# Substitutions in an antibody Fv against ribosomal protein uS8

Target, small ribosomal subunit protein uS8: MINDIISDSLTRIRNAGMRKLETTKLLHSKVVEALVGIFQAKGYIESFNVIEEDKKKFINVVLKYDEKGKSVINELKRISKPGRRVYKGKDEIKRFKNGYGTIVVSTSHGVLANDEAYKAGVGGEILCTIW

Starting Fv: VH: DVQLQESGPSLVKPSQTLSLTCSVTGDSSKARQLSWIRKFPGNRLEYMGYVLRQGVAYYNPSLKSRISITRDTSKNQYYLDLNSVTTEDTATYYCANLNGSYWGQGTLVTVSA VL: DIVLTQSPATLSVTPGNSVSLSCRASQSVSNYLHWYQQKSHESPRLLIKFASTLESGIPSRFSGSGSGTDFTLSINSVETEDFGMYFCQQIRSLPYTFGGGTKLEIK

In silico complex, binder last:
Amino acid sequence: MINDIISDSLTRIRNAGMRKLETTKLLHSKVVEALVGIFQAKGYIESFNVIEEDKKKFINVVLKYDEKGKSVINELKRISKPGRRVYKGKDEIKRFKNGYGTIVVSTSHGVLANDEAYKAGVGGEILCTIW
Amino acid sequence: DVQLQESGPSLVKPSQTLSLTCSVTGDSSKARQLSWIRKFPGNRLEYMGYVLRQGVAYYNPSLKSRISITRDTSKNQYYLDLNSVTTEDTATYYCANLNGSYWGQGTLVTVSA
Amino acid sequence: DIVLTQSPATLSVTPGNSVSLSCRASQSVSNYLHWYQQKSHESPRLLIKFASTLESGIPSRFSGSGSGTDFTLSINSVETEDFGMYFCQQIRSLPYTFGGGTKLEIK
């Protein structure tokens, strides 16, 4: 039983990058799909796709590495957890790592990167950070 | 900048294997994962599959028993093999990097007796 | 497979006017949709990624909108170099699929 599907997904991505795997498979959910979509758009993964195996949905993530074979993800950190939720207003999410990193925020407008959430004038639950 | 160029025969007989090469020149770091796409007469595009940096491949189920996509990193070349072709495989074949930002010029392959 | 239906099949326009091209998916693809242009005797050219993000080097007269199942490519003040085929592609689920295309031609 997975109690925190976001934490599980982040751990799988982190471990796959440390092992220099080409792909990793995540359990599917709408929130995890939105999260990896932001990772792709911000250049932290090459791509992802929804796949179906034995009538169950998964997310296939294609990991991204630099010229020297090092993962492009420096740190991937779960922030809000089921037992300890973390919320921030729009003015608290404007920048991360001097603009080099991304905060993934669950908002009334959906799951957004911090720059998108700030532009939309919303804050929300801080799911994770990546840089 | 990166350039992709398809090469191979323009005419293949039915039941033979269609073999194409995609050569990557320039900044090859922008095309380490590579897709093959074909365009049929009548402007229908079909995604055939891809190969990733270390050789993991995906094949469209419509082609899975007939298709192989491989690579040679020392030559910056990517290969498409399509077995047992028929006239229905007549198309323009393209290679493209995985995210679709760079495409080759395409090569027309006609399958005819 | 996710079917993408593009309409209209052909769109005739006088240069200087604006147009909108439609792409409809048979099931939600969220924002995981790209738009390509293909002129005669050329390879496809990526215009819009992730429904609304303009690819580097593409003129600002191109824009994309939509999410879920309904998507629009808009060309503001069409120029003569814009005539050709336009394809949408979904990248949410394998196999990736393309629409049947819209031909943009001079009126």

The target site spanned helix residues E33, G37 and Q40, a strand surface including E46, F48 to I51 and V62, and loop residues such as K20, E22 and Y65. Numbering runs sequentially along each chain, without an antibody numbering scheme.

Nothing was tested at the bench, so all structures and binding effects are model predictions. Each variant was compared with the reference, meaning the best design up to that point.

## 1. Heavy-chain R53->I

Introducing R53->I sharply lowered predicted affinity. In CDR-H2, the arginine had hydrogen-bonded to the backbone of target D66, and its own backbone bonded to E22. The variant could not be placed reliably, perhaps because isoleucine lacks that long polar reach.

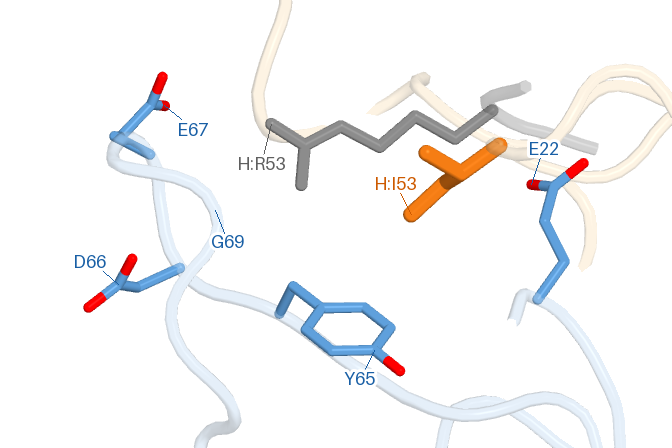
Heavy-chain R53->I overlaid on the earlier pose near target E22 and D66, with the old side chain gray, the new one orange and target residues blue. Only one of the repeated predictions is pictured each time, with dashes for its possible hydrogen bonds; a bond that most other predictions lack is treated as absent in the text.

## 2. Heavy-chain L52->R

What L52->R produced was much weaker predicted binding. This CDR-H2 leucine had rested against target E22 and V62. Arginine gave no dependable complex, suggesting that a long, charged side chain fitted poorly despite the nearby glutamate.

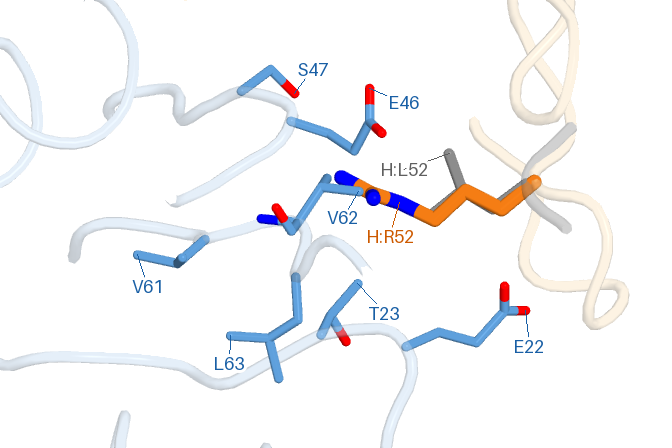
Heavy-chain L52->R overlaid on the earlier pose near target E22 and V62.

## 3. Light-chain R92->M

With R92->M, computed affinity fell far below the reference. The CDR-L3 arginine had formed a salt bridge with target E33 and both packed against and backbone-bonded to V50, though it lay near the like-charged K57. Methionine left the binding mode uncertain, possibly because it offered E33 no polar partner.

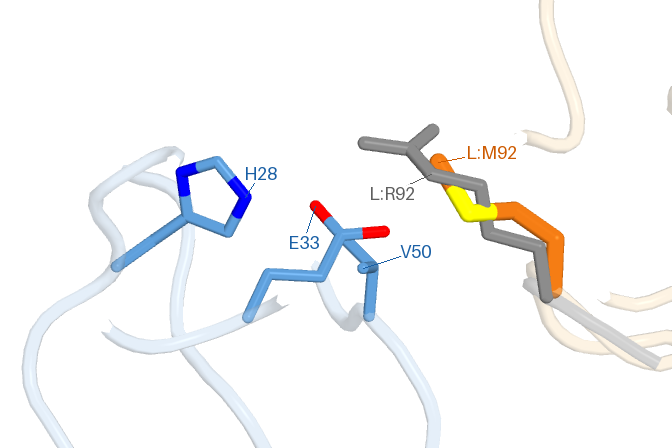
Light-chain R92->M overlaid on the earlier pose near target H28, E33 and V50.

## 4. Heavy-chain L52->N

Against L52->N, the reference held a large predicted advantage. No trustworthy pose emerged. Asparagine is close to leucine in size but polar, so the contact with target V62 probably needed a hydrophobic surface.

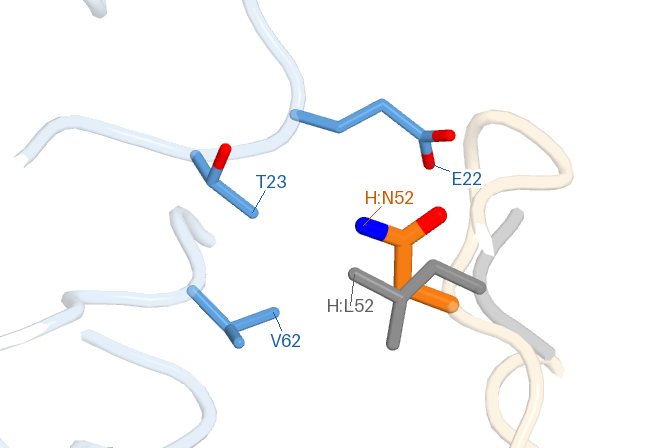
Heavy-chain L52->N overlaid on the earlier pose near target E22, T23 and V62.

## 5. Light-chain Y32->T

Introducing Y32->T cut modelled affinity steeply. The CDR-L1 tyrosine had lain against target E33, G37 and F48 and hydrogen-bonded to the E33 backbone. The variant's placement was unreliable, and threonine was presumably too small to replace the ring.

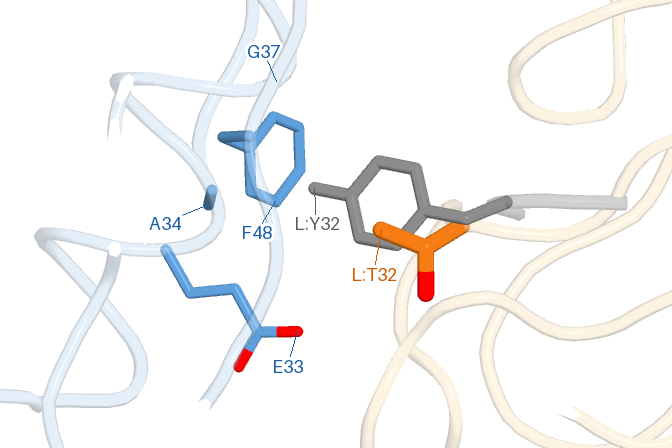
Light-chain Y32->T beside target E33, G37 and F48.

## 6. Heavy-chain Y50->H

Y50->H produced far weaker predicted binding, with no credible docking arrangement. This CDR-H2 tyrosine had only grazed target N49 and N60, so its contacts did not explain the loss.

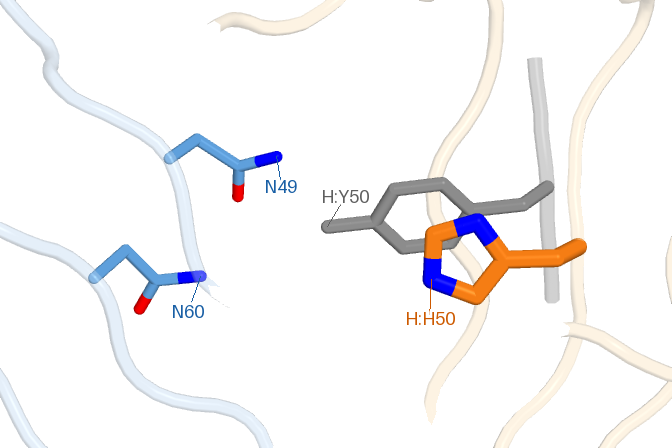
Heavy-chain Y50->H beside target N49 and N60.

## 7. Heavy-chain Q54->R

With Q54->R, predicted affinity rose above the reference. Arginine kept this CDR-H2 position's backbone hydrogen bond and packing with target E22. It also hydrogen-bonded to the K20 backbone and packed against Y65, plausibly thanks to its greater length.

The light chain shifted too: I91 and L94 gained backbone hydrogen bonds to target N49 and V50 respectively, L94 met target I51, and F50 left target Q40. The benefit may therefore have been spread across the interface. This variant became the reference.

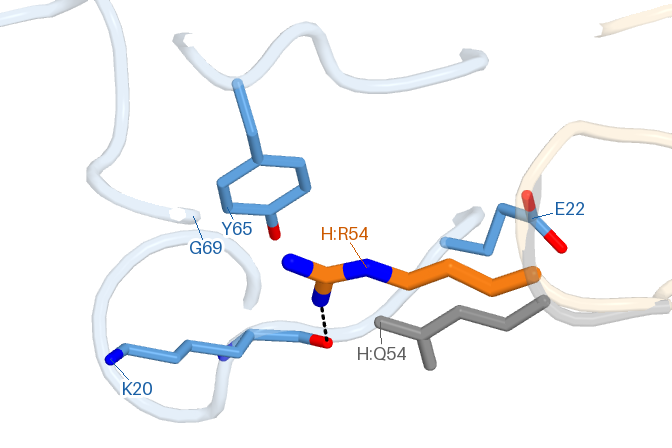
Heavy-chain Q54->R beside target K20, E22 and Y65.

## 8. Heavy-chain L52->F

The computed comparison of L52->F with the reference strongly favored the reference. Phenylalanine was hydrophobic yet gave no reliable pose, suggesting that the space by target E22 and V62 also restricted size or shape.

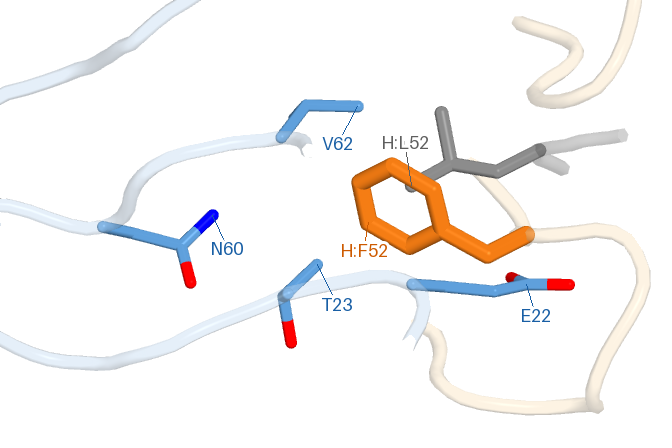
Heavy-chain L52->F beside target E22, N60 and V62.

## 9. Heavy-chain V56->K

Introducing V56->K lowered predicted affinity. Lysine kept the CDR-H2 backbone bond to target E22 and added a hydrogen bond to T23, but lost valine's packing on E22.

Heavy-chain R54 also lost target Y65, while heavy-chain G55 and light-chain I91 lost their backbone bonds to the target. Light-chain Y32 regained contacts with target E33 and G37, but the losses apparently counted for more.

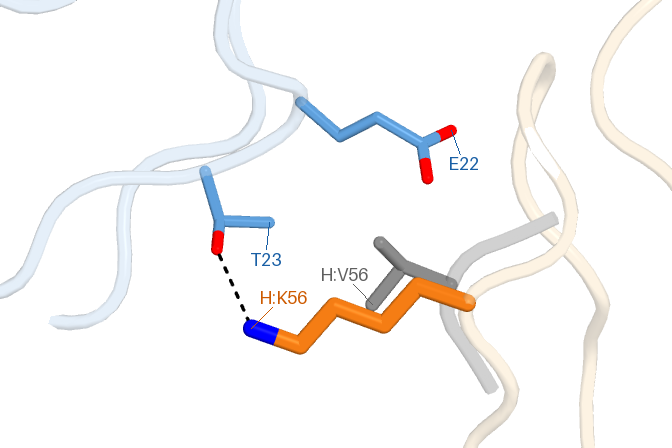
Heavy-chain V56->K beside target E22 and T23.

## 10. Heavy-chain Y50->L

What Y50->L produced was much weaker modelled binding and an unresolved pose. The tyrosine now only brushed target N60. Since histidine had also fared badly, it may have supported the antibody's own loops, though the contacts could not establish that.

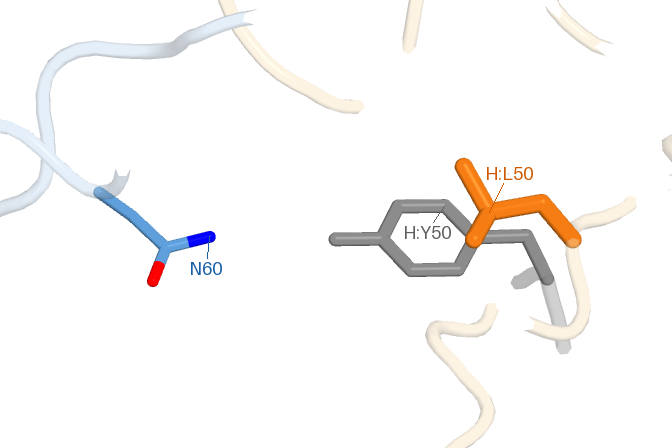
Heavy-chain Y50->L beside target N60.

## 11. Heavy-chain L52->T

With L52->T, predicted affinity dropped far below the reference, and no convincing complex formed in the model. Threonine, shorter and partly polar, probably could not reproduce leucine's fit against target E22 and V62.

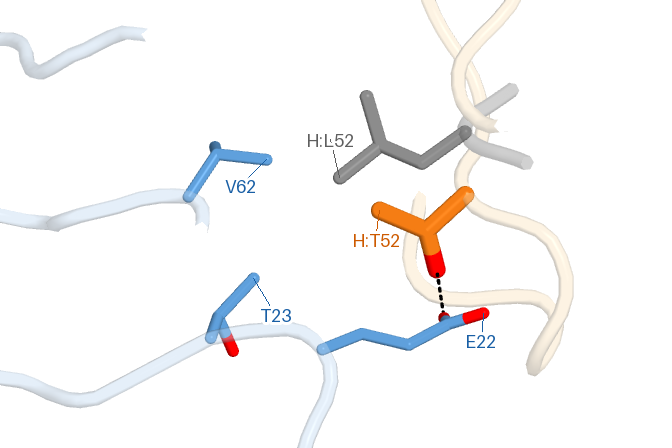
Heavy-chain L52->T beside target E22, T23 and V62.

## 12. Light-chain S93->M

Between S93->M and the reference, the predicted advantage went to the variant. The CDR-L3 serine had hardly reached target V50, whereas methionine packed against it, probably burying more nonpolar surface. The substitution was carried forward.

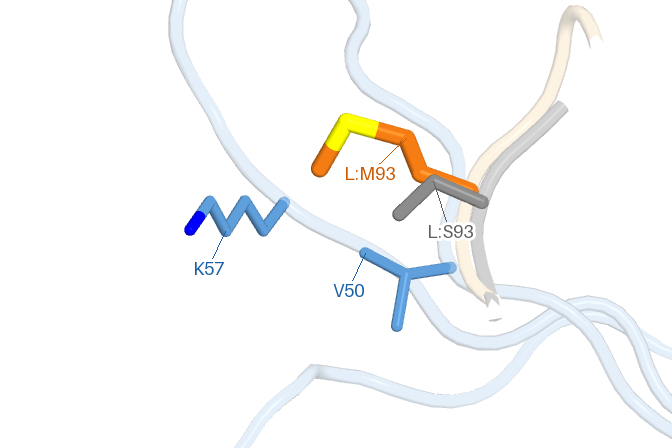
Light-chain S93->M beside target V50 and K57.

## 13. Light-chain R92->Y

Introducing R92->Y raised predicted affinity. Tyrosine preserved the packing and backbone bond with target V50, and replaced the E33 salt bridge with a hydrogen bond plus packing. The like-charge pairing with target K57 disappeared.

Methionine had also removed that charge, in an earlier background, and fared badly. The gain therefore probably depended on tyrosine still engaging E33. This variant became the reference.

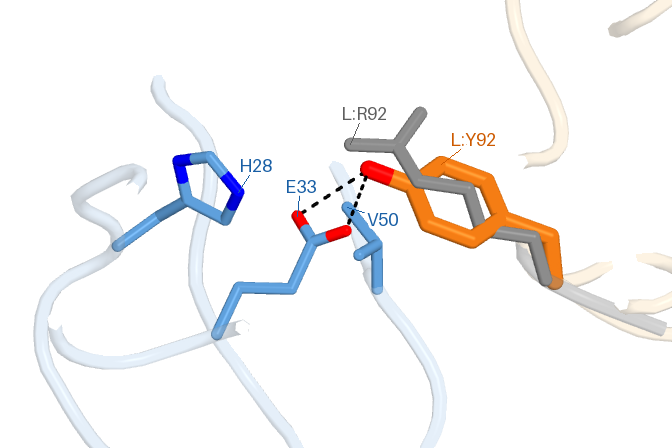
Light-chain R92->Y beside target H28, E33 and V50.

## 14. Light-chain Y32->T

In this newer background, Y32->T produced much weaker predicted binding. Threonine still touched target F48, as tyrosine had, and light-chain F50 regained target Q40.

In the heavy chain, however, R53 lost a salt bridge it had acquired with target E46, R54 lost target Y65, and G55 lost its bond to target E22. The ring may have helped orient the whole Fv.

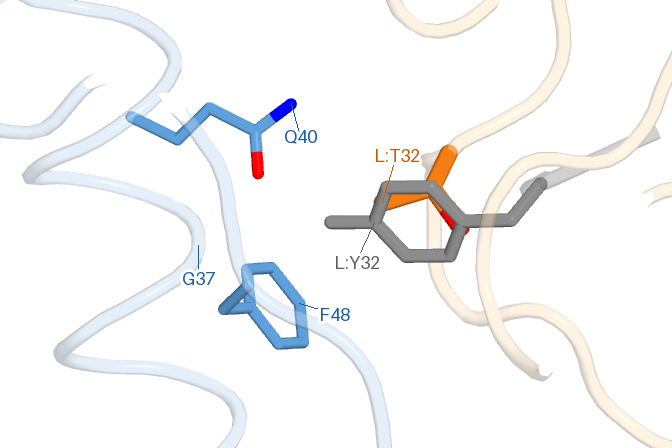
Light-chain Y32->T beside target G37, Q40 and F48.

## 15. Heavy-chain Q33->K

With Q33->K, computed affinity roughly matched the reference. The CDR-H1 glutamine had made only marginal contact with target E46 and V62, while lysine formed a salt bridge with E46. That may have added little because heavy-chain R53 already paired with E46 in the reference. The substitution was not kept.

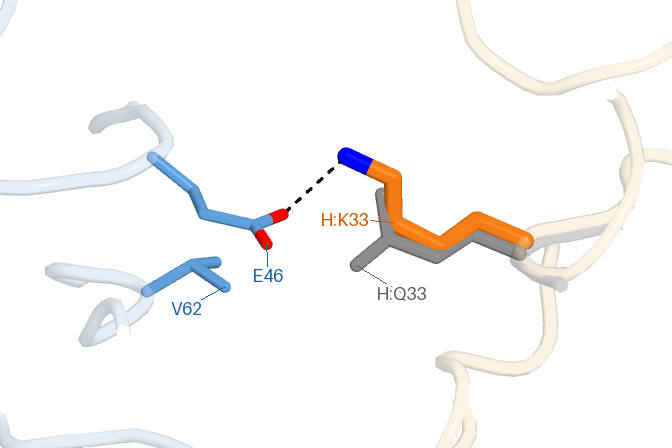
Heavy-chain Q33->K beside target E46 and V62.

## The best design and what uS8 wants

The best design combined heavy-chain Q54->R with light-chain S93->M and R92->Y. It was predicted to bind far better than the starting Fv, with a confidently modelled interface.

Final Fv: VH: DVQLQESGPSLVKPSQTLSLTCSVTGDSSKARQLSWIRKFPGNRLEYMGYVLRRGVAYYNPSLKSRISITRDTSKNQYYLDLNSVTTEDTATYYCANLNGSYWGQGTLVTVSA VL: DIVLTQSPATLSVTPGNSVSLSCRASQSVSNYLHWYQQKSHESPRLLIKFASTLESGIPSRFSGSGSGTDFTLSINSVETEDFGMYFCQQIYMLPYTFGGGTKLEIK

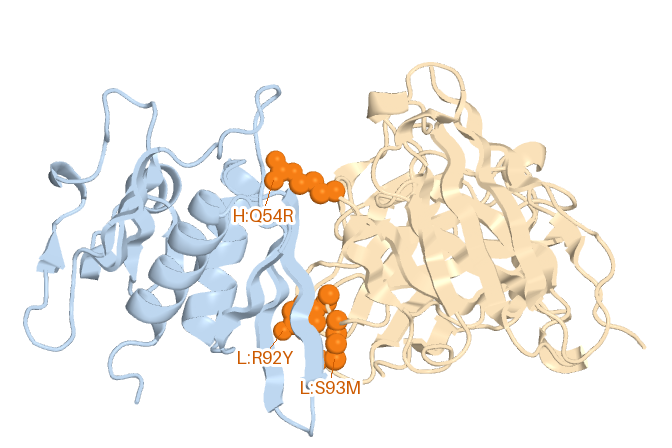
The final complex, with the target pale blue, the binder pale orange and side chains that differ from the start as orange spheres.

The predictions favored two anchors. In the first, the backbone of heavy-chain residues 53 to 56 hydrogen-bonded to target E22. The preferred side chains were leucine at 52 against target V62, arginine at 53 for target E46, arginine at 54 to reach target K20 and Y65, and valine at 56 against E22.

In the second, light-chain CDR-L3 followed target N49 to I51 through backbone bonds and packing, with Y96 also bonding to N49. Here the models favored an aromatic hydrogen-bond donor at 92 for target E33 and a longer nonpolar side chain at 93 for target V50.

The predictions argued against charged, polar or aromatic replacements for heavy-chain L52, and against purely nonpolar residues at heavy-chain 53 or light-chain 92. They also favored keeping heavy-chain Y50 and light-chain Y32 despite their modest contacts. Adding lysine near the target's glutamates was best avoided at heavy-chain 56 and brought no clear predicted benefit at heavy-chain 33.